The target is the chromosome partitioning protein ParB from Machinavirus.

Target sequence: MGTYREGPESTVTHRSHDYSVDALLDIAERHSLVQIPVSRIEWILNETTLDDERVKNADTDYPIIVLHEGSLYIVLDGAHRLAKAVAEGRDTIAAKILVPANLPKPVR

Starting minibinder: MRIRLLKAIDVYLPDGEKAKLLIARIEEYGDYIAAVVPEDASEEEIQEALEEAAEEYEREYGN

The predicted pose of the binder on its target:
Amino acid sequence: MGTYREGPESTVTHRSHDYSVDALLDIAERHSLVQIPVSRIEWILNETTLDDERVKNADTDYPIIVLHEGSLYIVLDGAHRLAKAVAEGRDTIAAKILVPANLPKPVR
Amino acid sequence: MRIRLLKAIDVYLPDGEKAKLLIARIEEYGDYIAAVVPEDASEEEIQEALEEAAEEYEREYGN
């Protein structure tokens, strides 16, 4: 048995830093909802371990969180929702787009 | 460095000219880089662009 955790704490690693997903969601609440082309962000799915049942049950009414860093649009939260949108053949997905200045203090 | 191309995406430059956005992974770091090349870039030009992006990544994030 590994380390004990006090329940699920979601983090995402970006450029060797770990960020709390809850903190990202709090920041994203102030951002406008936009539609982003799936083609700009789907590349991440080939590098993400996905659970088929979670993809099936994902709720795409909740916008994903995307970081616009240089030329990249990087999914920080919502990979299962993105995978569902791709499986449905959608051209766009609802997202909140952050820039590096919006990132919270990393947890690590 | 070992660079694995993940995706090439058709994009338009500000002057309206078509290009490809290359997205790749640097295997040693497990991280992502990007480069923009002309639409008609050769395999050699693509490799050079990715190597330049990887060198820039290492200068910025390496250590």

All structures were computed, and every statement about binding is a prediction from a modeled interface, not a measurement.

## Mutant 1

Lys7→Gly and Ile23→Phe changed two binder strand residues that lay against target Trp43. Lys7 also formed a salt bridge with target Glu42, and Ile23 touched target Leu72. The mutant was predicted to bind much more weakly than the starting design, which remained the reference. No reliable pose emerged. Glycine may have both removed contacts and loosened the strand.

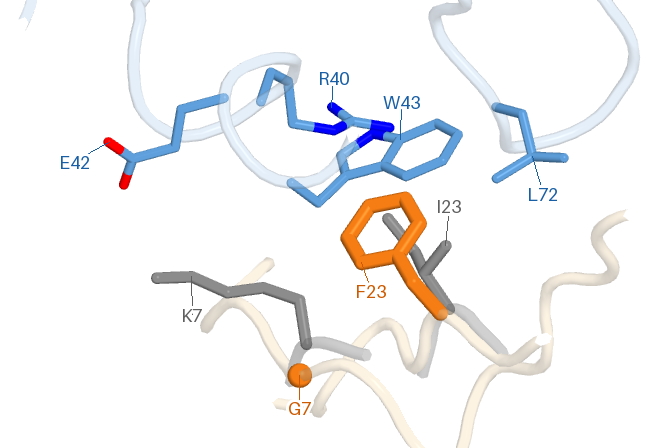
Lys7→Gly and Ile23→Phe overlaid on the reference pose near target Glu42, Trp43 and Leu72, with old side chains gray, new ones orange and target residues blue. Only one of the repeated predictions is pictured each time, with dashes for its possible hydrogen bonds; the discussion ignores those that don't recur across predictions.

## Mutant 2

Leu21→Lys replaced a contact with target Ser71, while Ile46→Lys altered a helix position away from the interface. The pair was expected to hurt. Lys21 hydrogen-bonded to the Ser71 backbone, but its positive charge may have been unwelcome near target Arg40. Lys46 made no lasting contact.

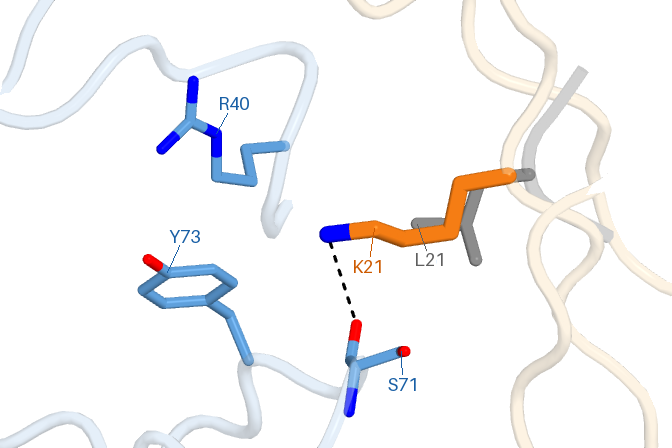
Leu21→Lys beside target Arg40, Ser71 and Tyr73.

## Mutant 3

Lys7→Asn shortened the partner of target Glu42 and Trp43, and Leu21→Phe enlarged the residue on target Ser71. A large loss was predicted, with no dependable pose. Losing the lysine's charge and reach, or crowding from the ring, could have been responsible.

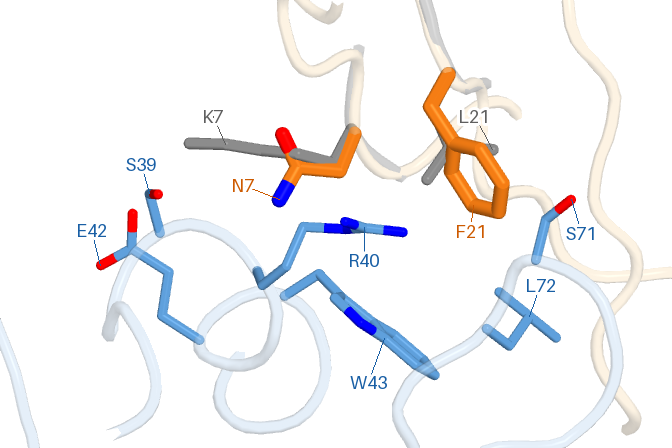
Lys7→Asn and Leu21→Phe overlaid near target Glu42, Trp43 and Ser71.

## Mutant 4

Lys7→Ser and Arg25→Glu removed salt bridges to target Glu42 and Glu47, respectively. Weaker binding was predicted, and the binder's placement was uncertain. Exchanging two positive charges for one negative charge probably suited this acidic patch poorly.

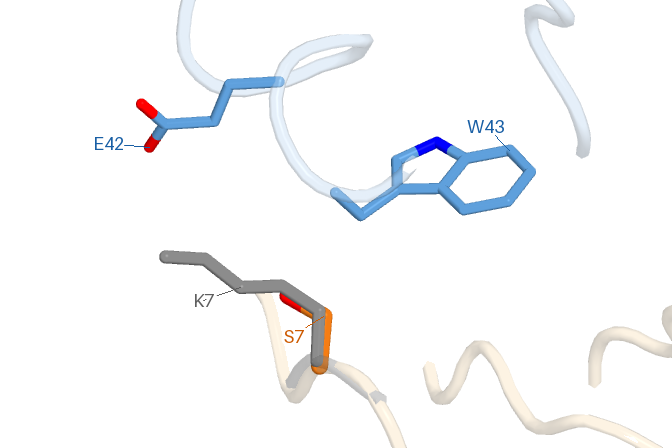
Lys7→Ser overlaid near target Glu42 and Trp43.

## Mutant 5

Leu6→Gly stripped away a side chain resting on target Trp43 and Glu47, while Arg25→Gln neutralized a partner of Glu47. This was predicted to be very damaging. The model gave no trustworthy pose, perhaps because hydrophobic cover and charge pairing vanished together.

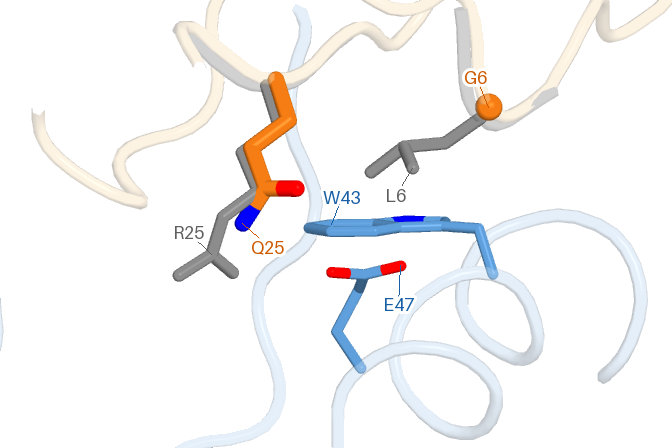
Leu6→Gly and Arg25→Gln overlaid near target Trp43 and Glu47.

## Mutant 6

Ala8→Ile, in the first strand, and Gly62→Leu, in the terminal loop, changed residues with no persistent target contact. The mutant was predicted to bind more tightly and became the reference. Neither new side chain engaged the target, but Leu21 now touched target Arg40, Ala34 touched target Ser71, and Asp31 hydrogen-bonded to the backbone of target Arg15. The effect was presumably indirect, possibly through isoleucine's preference for strands.

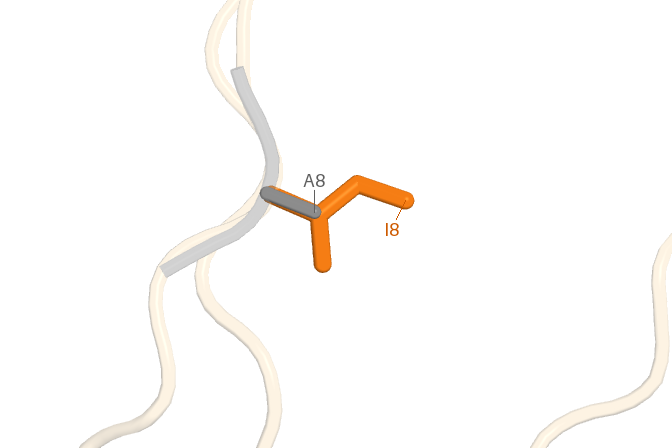
Ala8→Ile, with no target residue close enough to draw.

## Mutant 7

Leu6→Val trimmed a contact with target Trp43 and Glu47, and Ile23→Tyr put a ring where isoleucine met target Trp43 and Leu72. The pair was predicted to be tolerated, with no gain, and was not kept. Tyr23 retained both contacts and added hydrogen bonds to the target backbone at Ser71 and Tyr73. These may have offset Val6 and Arg25 both losing touch with Glu47.

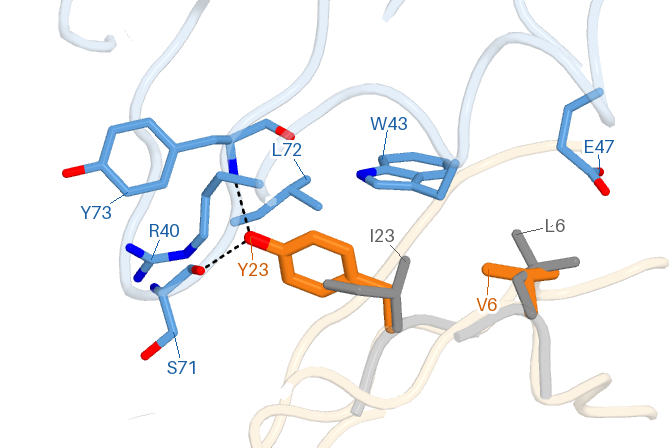
Ile23→Tyr and Leu6→Val near target Trp43, Glu47, Ser71, Leu72 and Tyr73.

## Mutant 8

Leu6→Asp placed an acid where leucine met target Trp43 and Glu47. Tyr32→Leu removed a ring touching both, plus target Ile44 and Ile74, at a position whose backbone bonded to target Arg15. Far weaker binding was predicted, without a credible pose. Aspartate likely repelled Glu47, and leucine may have underfilled the tyrosine's site.

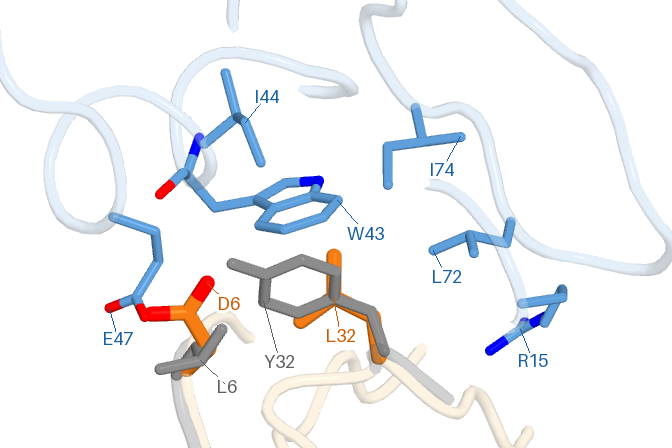
Tyr32→Leu and Leu6→Asp overlaid near target Trp43, Ile44, Glu47 and Ile74.

## Mutant 9

Leu21→Asn and Ile23→Thr made the second strand more polar where it touched target Arg40 (Leu21) and target Trp43 and Leu72 (Ile23). A gain was predicted, and both were carried forward. Asn21 hydrogen-bonded to the backbone of target Ser71, while Thr23 kept only Trp43. Ile9 reached target Ser39, though Lys7 left Trp43. Asparagine may have supplied the bond seen with Lys21 without the extra charge.

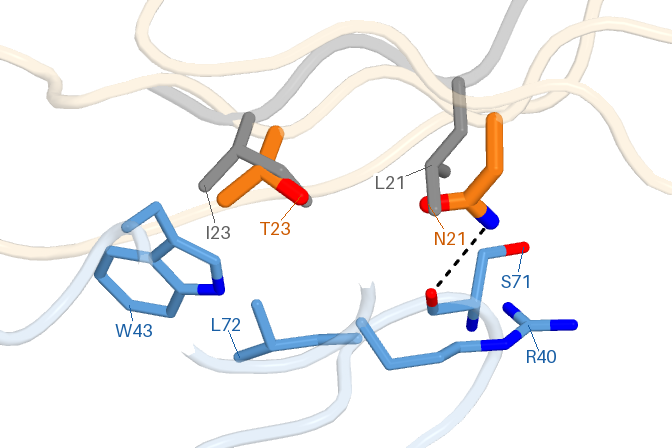
Ile23→Thr and Leu21→Asn near target Arg40, Trp43, Ser71 and Leu72.

## Mutant 10

Lys7→His and Arg25→His replaced the salt-bridge partners of target Glu42 and Glu47. They were expected to hurt badly. The binder shifted, leaving His7 against target His68 and His25 without a stable partner. Shorter and mostly uncharged, histidine was probably a poor substitute beside the glutamates.

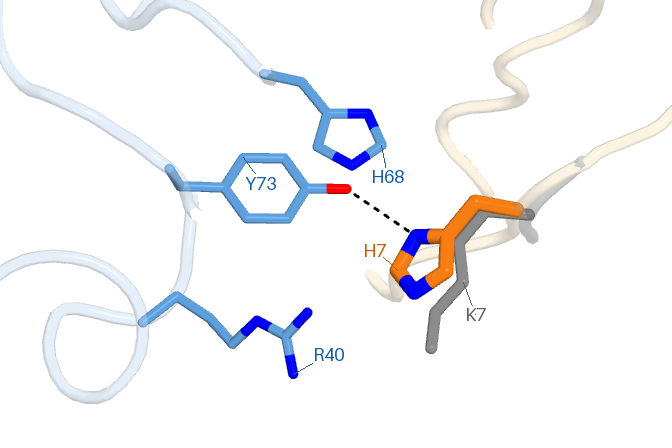
Lys7→His near target Arg40, His68 and Tyr73, with the old binder overlaid on the new pose.

## Mutant 11

Arg4→Lys altered another salt bridge to target Glu47, and Tyr57→Phe removed the hydroxyl from a helix residue lying on target Arg15. Predicted binding was essentially unchanged, so the reference stood. Lys4 lost the bridge, while Phe57 stayed on Arg15, suggesting that the bridge and the hydroxyl were both dispensable.

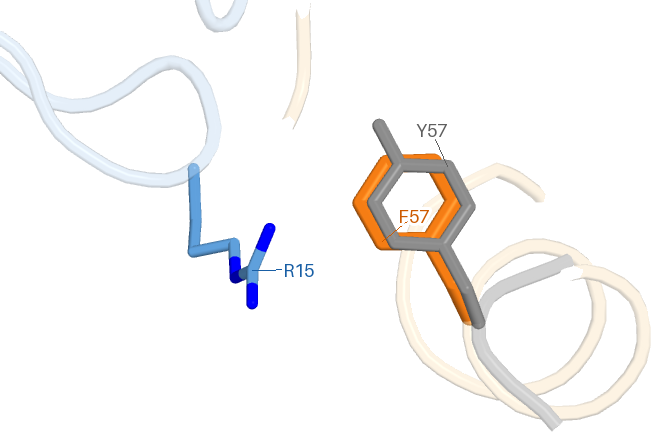
Tyr57→Phe beside target Arg15.

## Mutant 12

Met1→Pro changed the binder's tip, which had no regular target contact, and Thr23→Ile restored the original residue on target Trp43. The combination was predicted to be advantageous and became the reference. Pro1 stayed clear of the target, but Ile23 regained target Leu72. Lys7 returned to Trp43, Val11 met target Arg40, and Asn21 hydrogen-bonded to that arginine. Fuller hydrophobic packing was a plausible cause, although proline's share was not isolated.

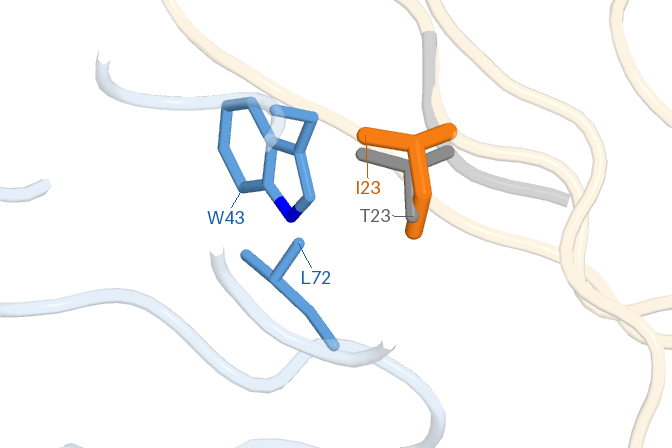
Thr23→Ile against target Trp43 and Leu72.

## Mutant 13

Asp31→His removed a salt bridge with target Arg15. Tyr32→Asn removed the ring nestled among target Trp43, Ile44, Glu47 and Ile74, along with a hydrogen bond to Glu47. The predicted loss was large. The binder docked differently, with His31 grazing target Arg30 and Asn32 bonding to target Asn102, suggesting that the original site had lost its anchor.

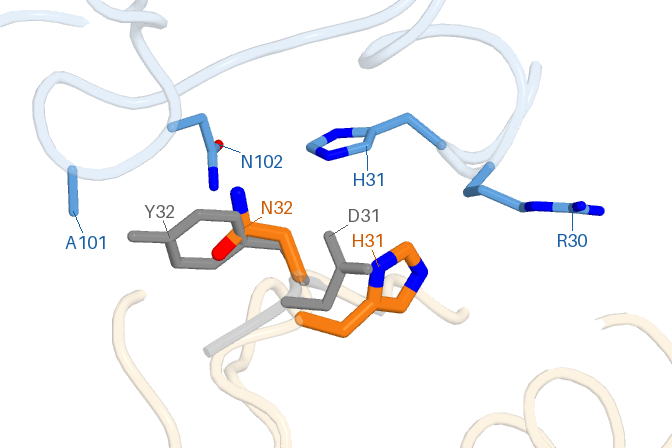
Tyr32→Asn and Asp31→His near target Arg30 and Asn102, with the old binder overlaid on the new pose.

## Mutant 14

Ile9→Met and Val11→Ala changed two first-strand residues resting on target Arg40. The mutant was predicted to bind far more weakly. Met9 kept its contact, but Ala11 did not, and hydrogen bonds from Asn21, Tyr32 and Ala34 to the target disappeared. The original branched side chains may have stiffened the strand and steadied Arg40.

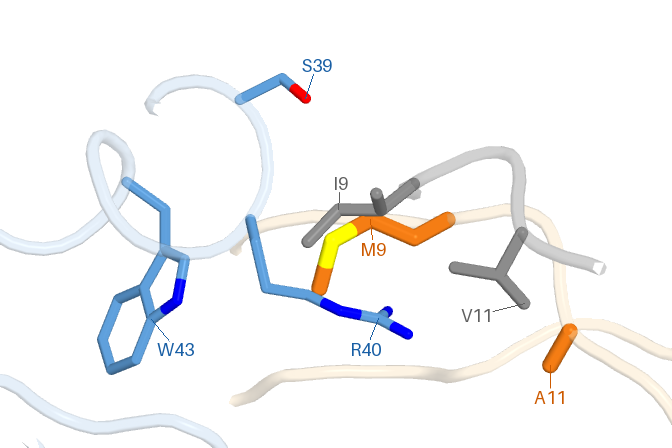
Ile9→Met and Val11→Ala near target Ser39, Arg40 and Trp43.

## Mutant 15

Val11→Ser altered a contact with target Arg40. Ala34→Pro replaced a third-strand residue that touched target Ser71 and Leu72 and bonded to Ser71 through its backbone. Together they were predicted to be severely damaging. Ser11 left Arg40, Pro34 kept only Leu72, and Asn21 lost both hydrogen bonds. Proline lacks a backbone NH and distorts strands, which probably compounded the lost valine contact.

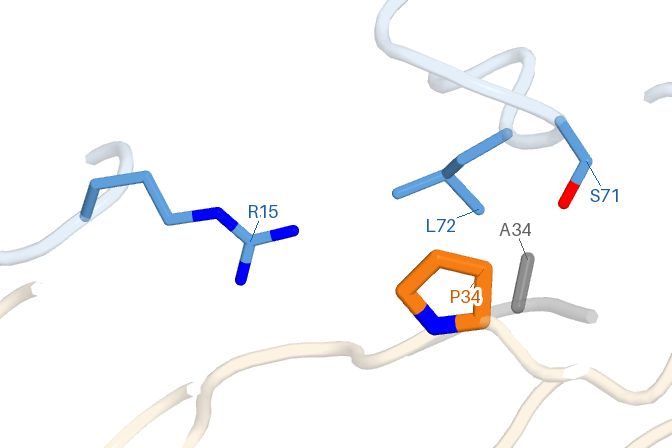
Ala34→Pro near target Arg15, Ser71 and Leu72.

## Mutant 16

Lys7→Leu changed a residue now touching only target Trp43, and Tyr61→Phe changed a helix residue on target Arg15. A steep loss was predicted. Both contacts survived, although Tyr32 left target Ile74 and Ala34 lost its bond to target Ser71. These modest differences did not readily explain so large a drop.

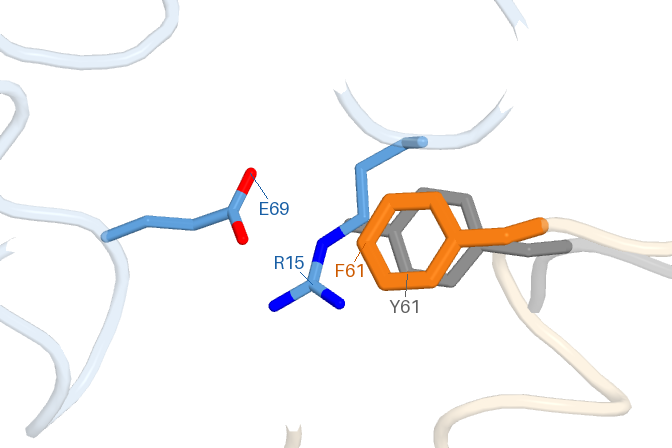
Tyr61→Phe near target Arg15 and Glu69.

## Mutant 17

Arg25→Asp reversed the charge paired with target Glu47, while Tyr32→Phe removed the hydroxyl from the ring that hydrogen-bonded to it. This was expected to hurt greatly, and no convincing pose was found. Glu47 probably lost two partners and faced a repelling acid.

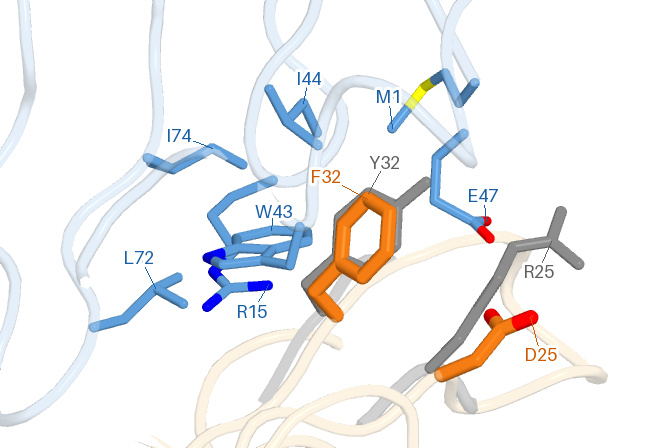
Tyr32→Phe and Arg25→Asp overlaid near target Trp43, Ile44 and Glu47.

## Mutant 18

Leu6→Val shortened the residue on target Trp43 and Glu47, and Ala35→Leu enlarged one whose backbone bonded to target Ser71. Predicted binding barely changed, and neither was kept. Both positions held their contacts, as might be expected of a similar hydrophobe and a backbone bond. Asp31 and Tyr61 left target Arg15, perhaps offset by new hydrogen bonds from Asn21 to Ser71 and from Tyr61 to target Ser16.

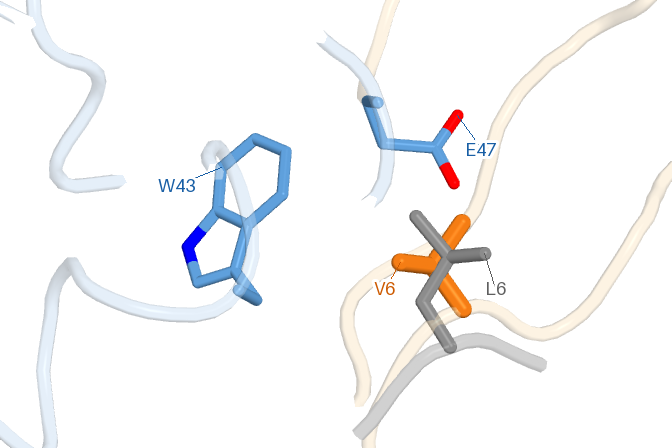
Leu6→Val beside target Trp43 and Glu47.

## Mutant 19

Arg25→Ile removed a salt bridge to target Glu47, and Ala34→Val added bulk against target Ser71 and Leu72. Much weaker binding was predicted, with the pose left in doubt. Beyond the missing charge, valine may have crowded the close approach to Ser71.

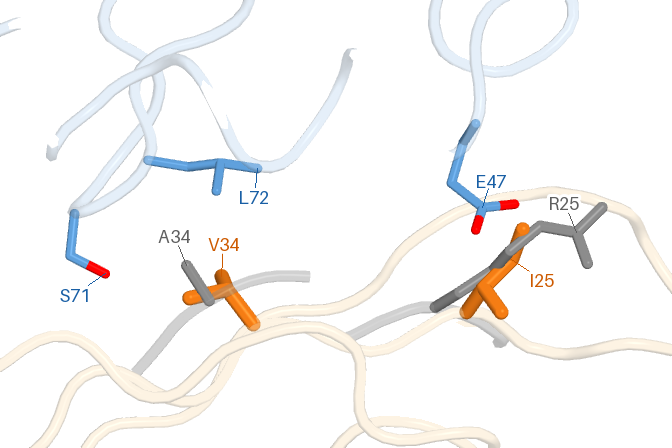
Ala34→Val and Arg25→Ile near target Glu47, Ser71 and Leu72.

## What the target wants

The best design was mutant 12, carrying Met1→Pro, Ala8→Ile, Leu21→Asn and Gly62→Leu. It was predicted to bind much more tightly than the start, with a confidently modeled interface.

Final sequence: PRIRLLKIIDVYLPDGEKAKNLIARIEEYGDYIAAVVPEDASEEEIQEALEEAAEEYEREYLN

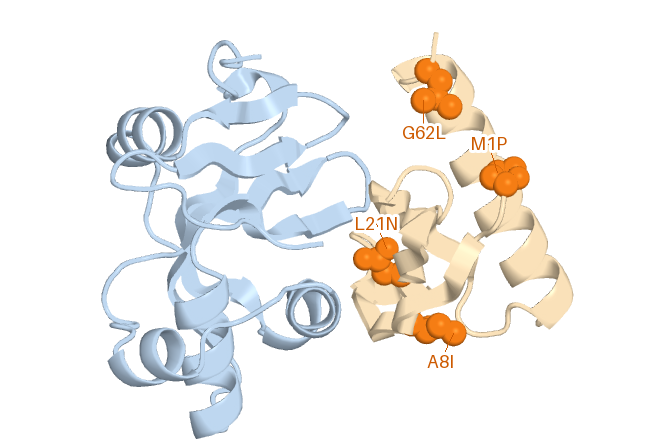
The final complex, with the target pale blue, the binder pale orange and side chains differing from the start as orange spheres.

Because mutations came in pairs, each position's role remained an inference. The predictions favored a hydrophobic center on target Trp43 and Leu72, built from binder Leu6, Ile23 and Tyr32, with Val6 and Tyr23 tolerated. Around it, they favored long, positive Lys7 and Arg25 near target Glu42 and Glu47, branched Ile9 and Val11 on target Arg40, and neutral, polar Asn21 linking Arg40 to target Ser71. A small Ala34 suited the backbone bonding to Ser71. Binder Asp31, Tyr57 and Tyr61 surrounded target Arg15, although the Asp31 salt bridge appeared expendable.

The predictions argued against acids facing Glu47, glycine or proline at the contacting strand positions, and smaller residues at binder position 11. Every mutant that replaced Lys7, Arg25 or Tyr32 was predicted to bind more weakly, making these the residues most worth preserving.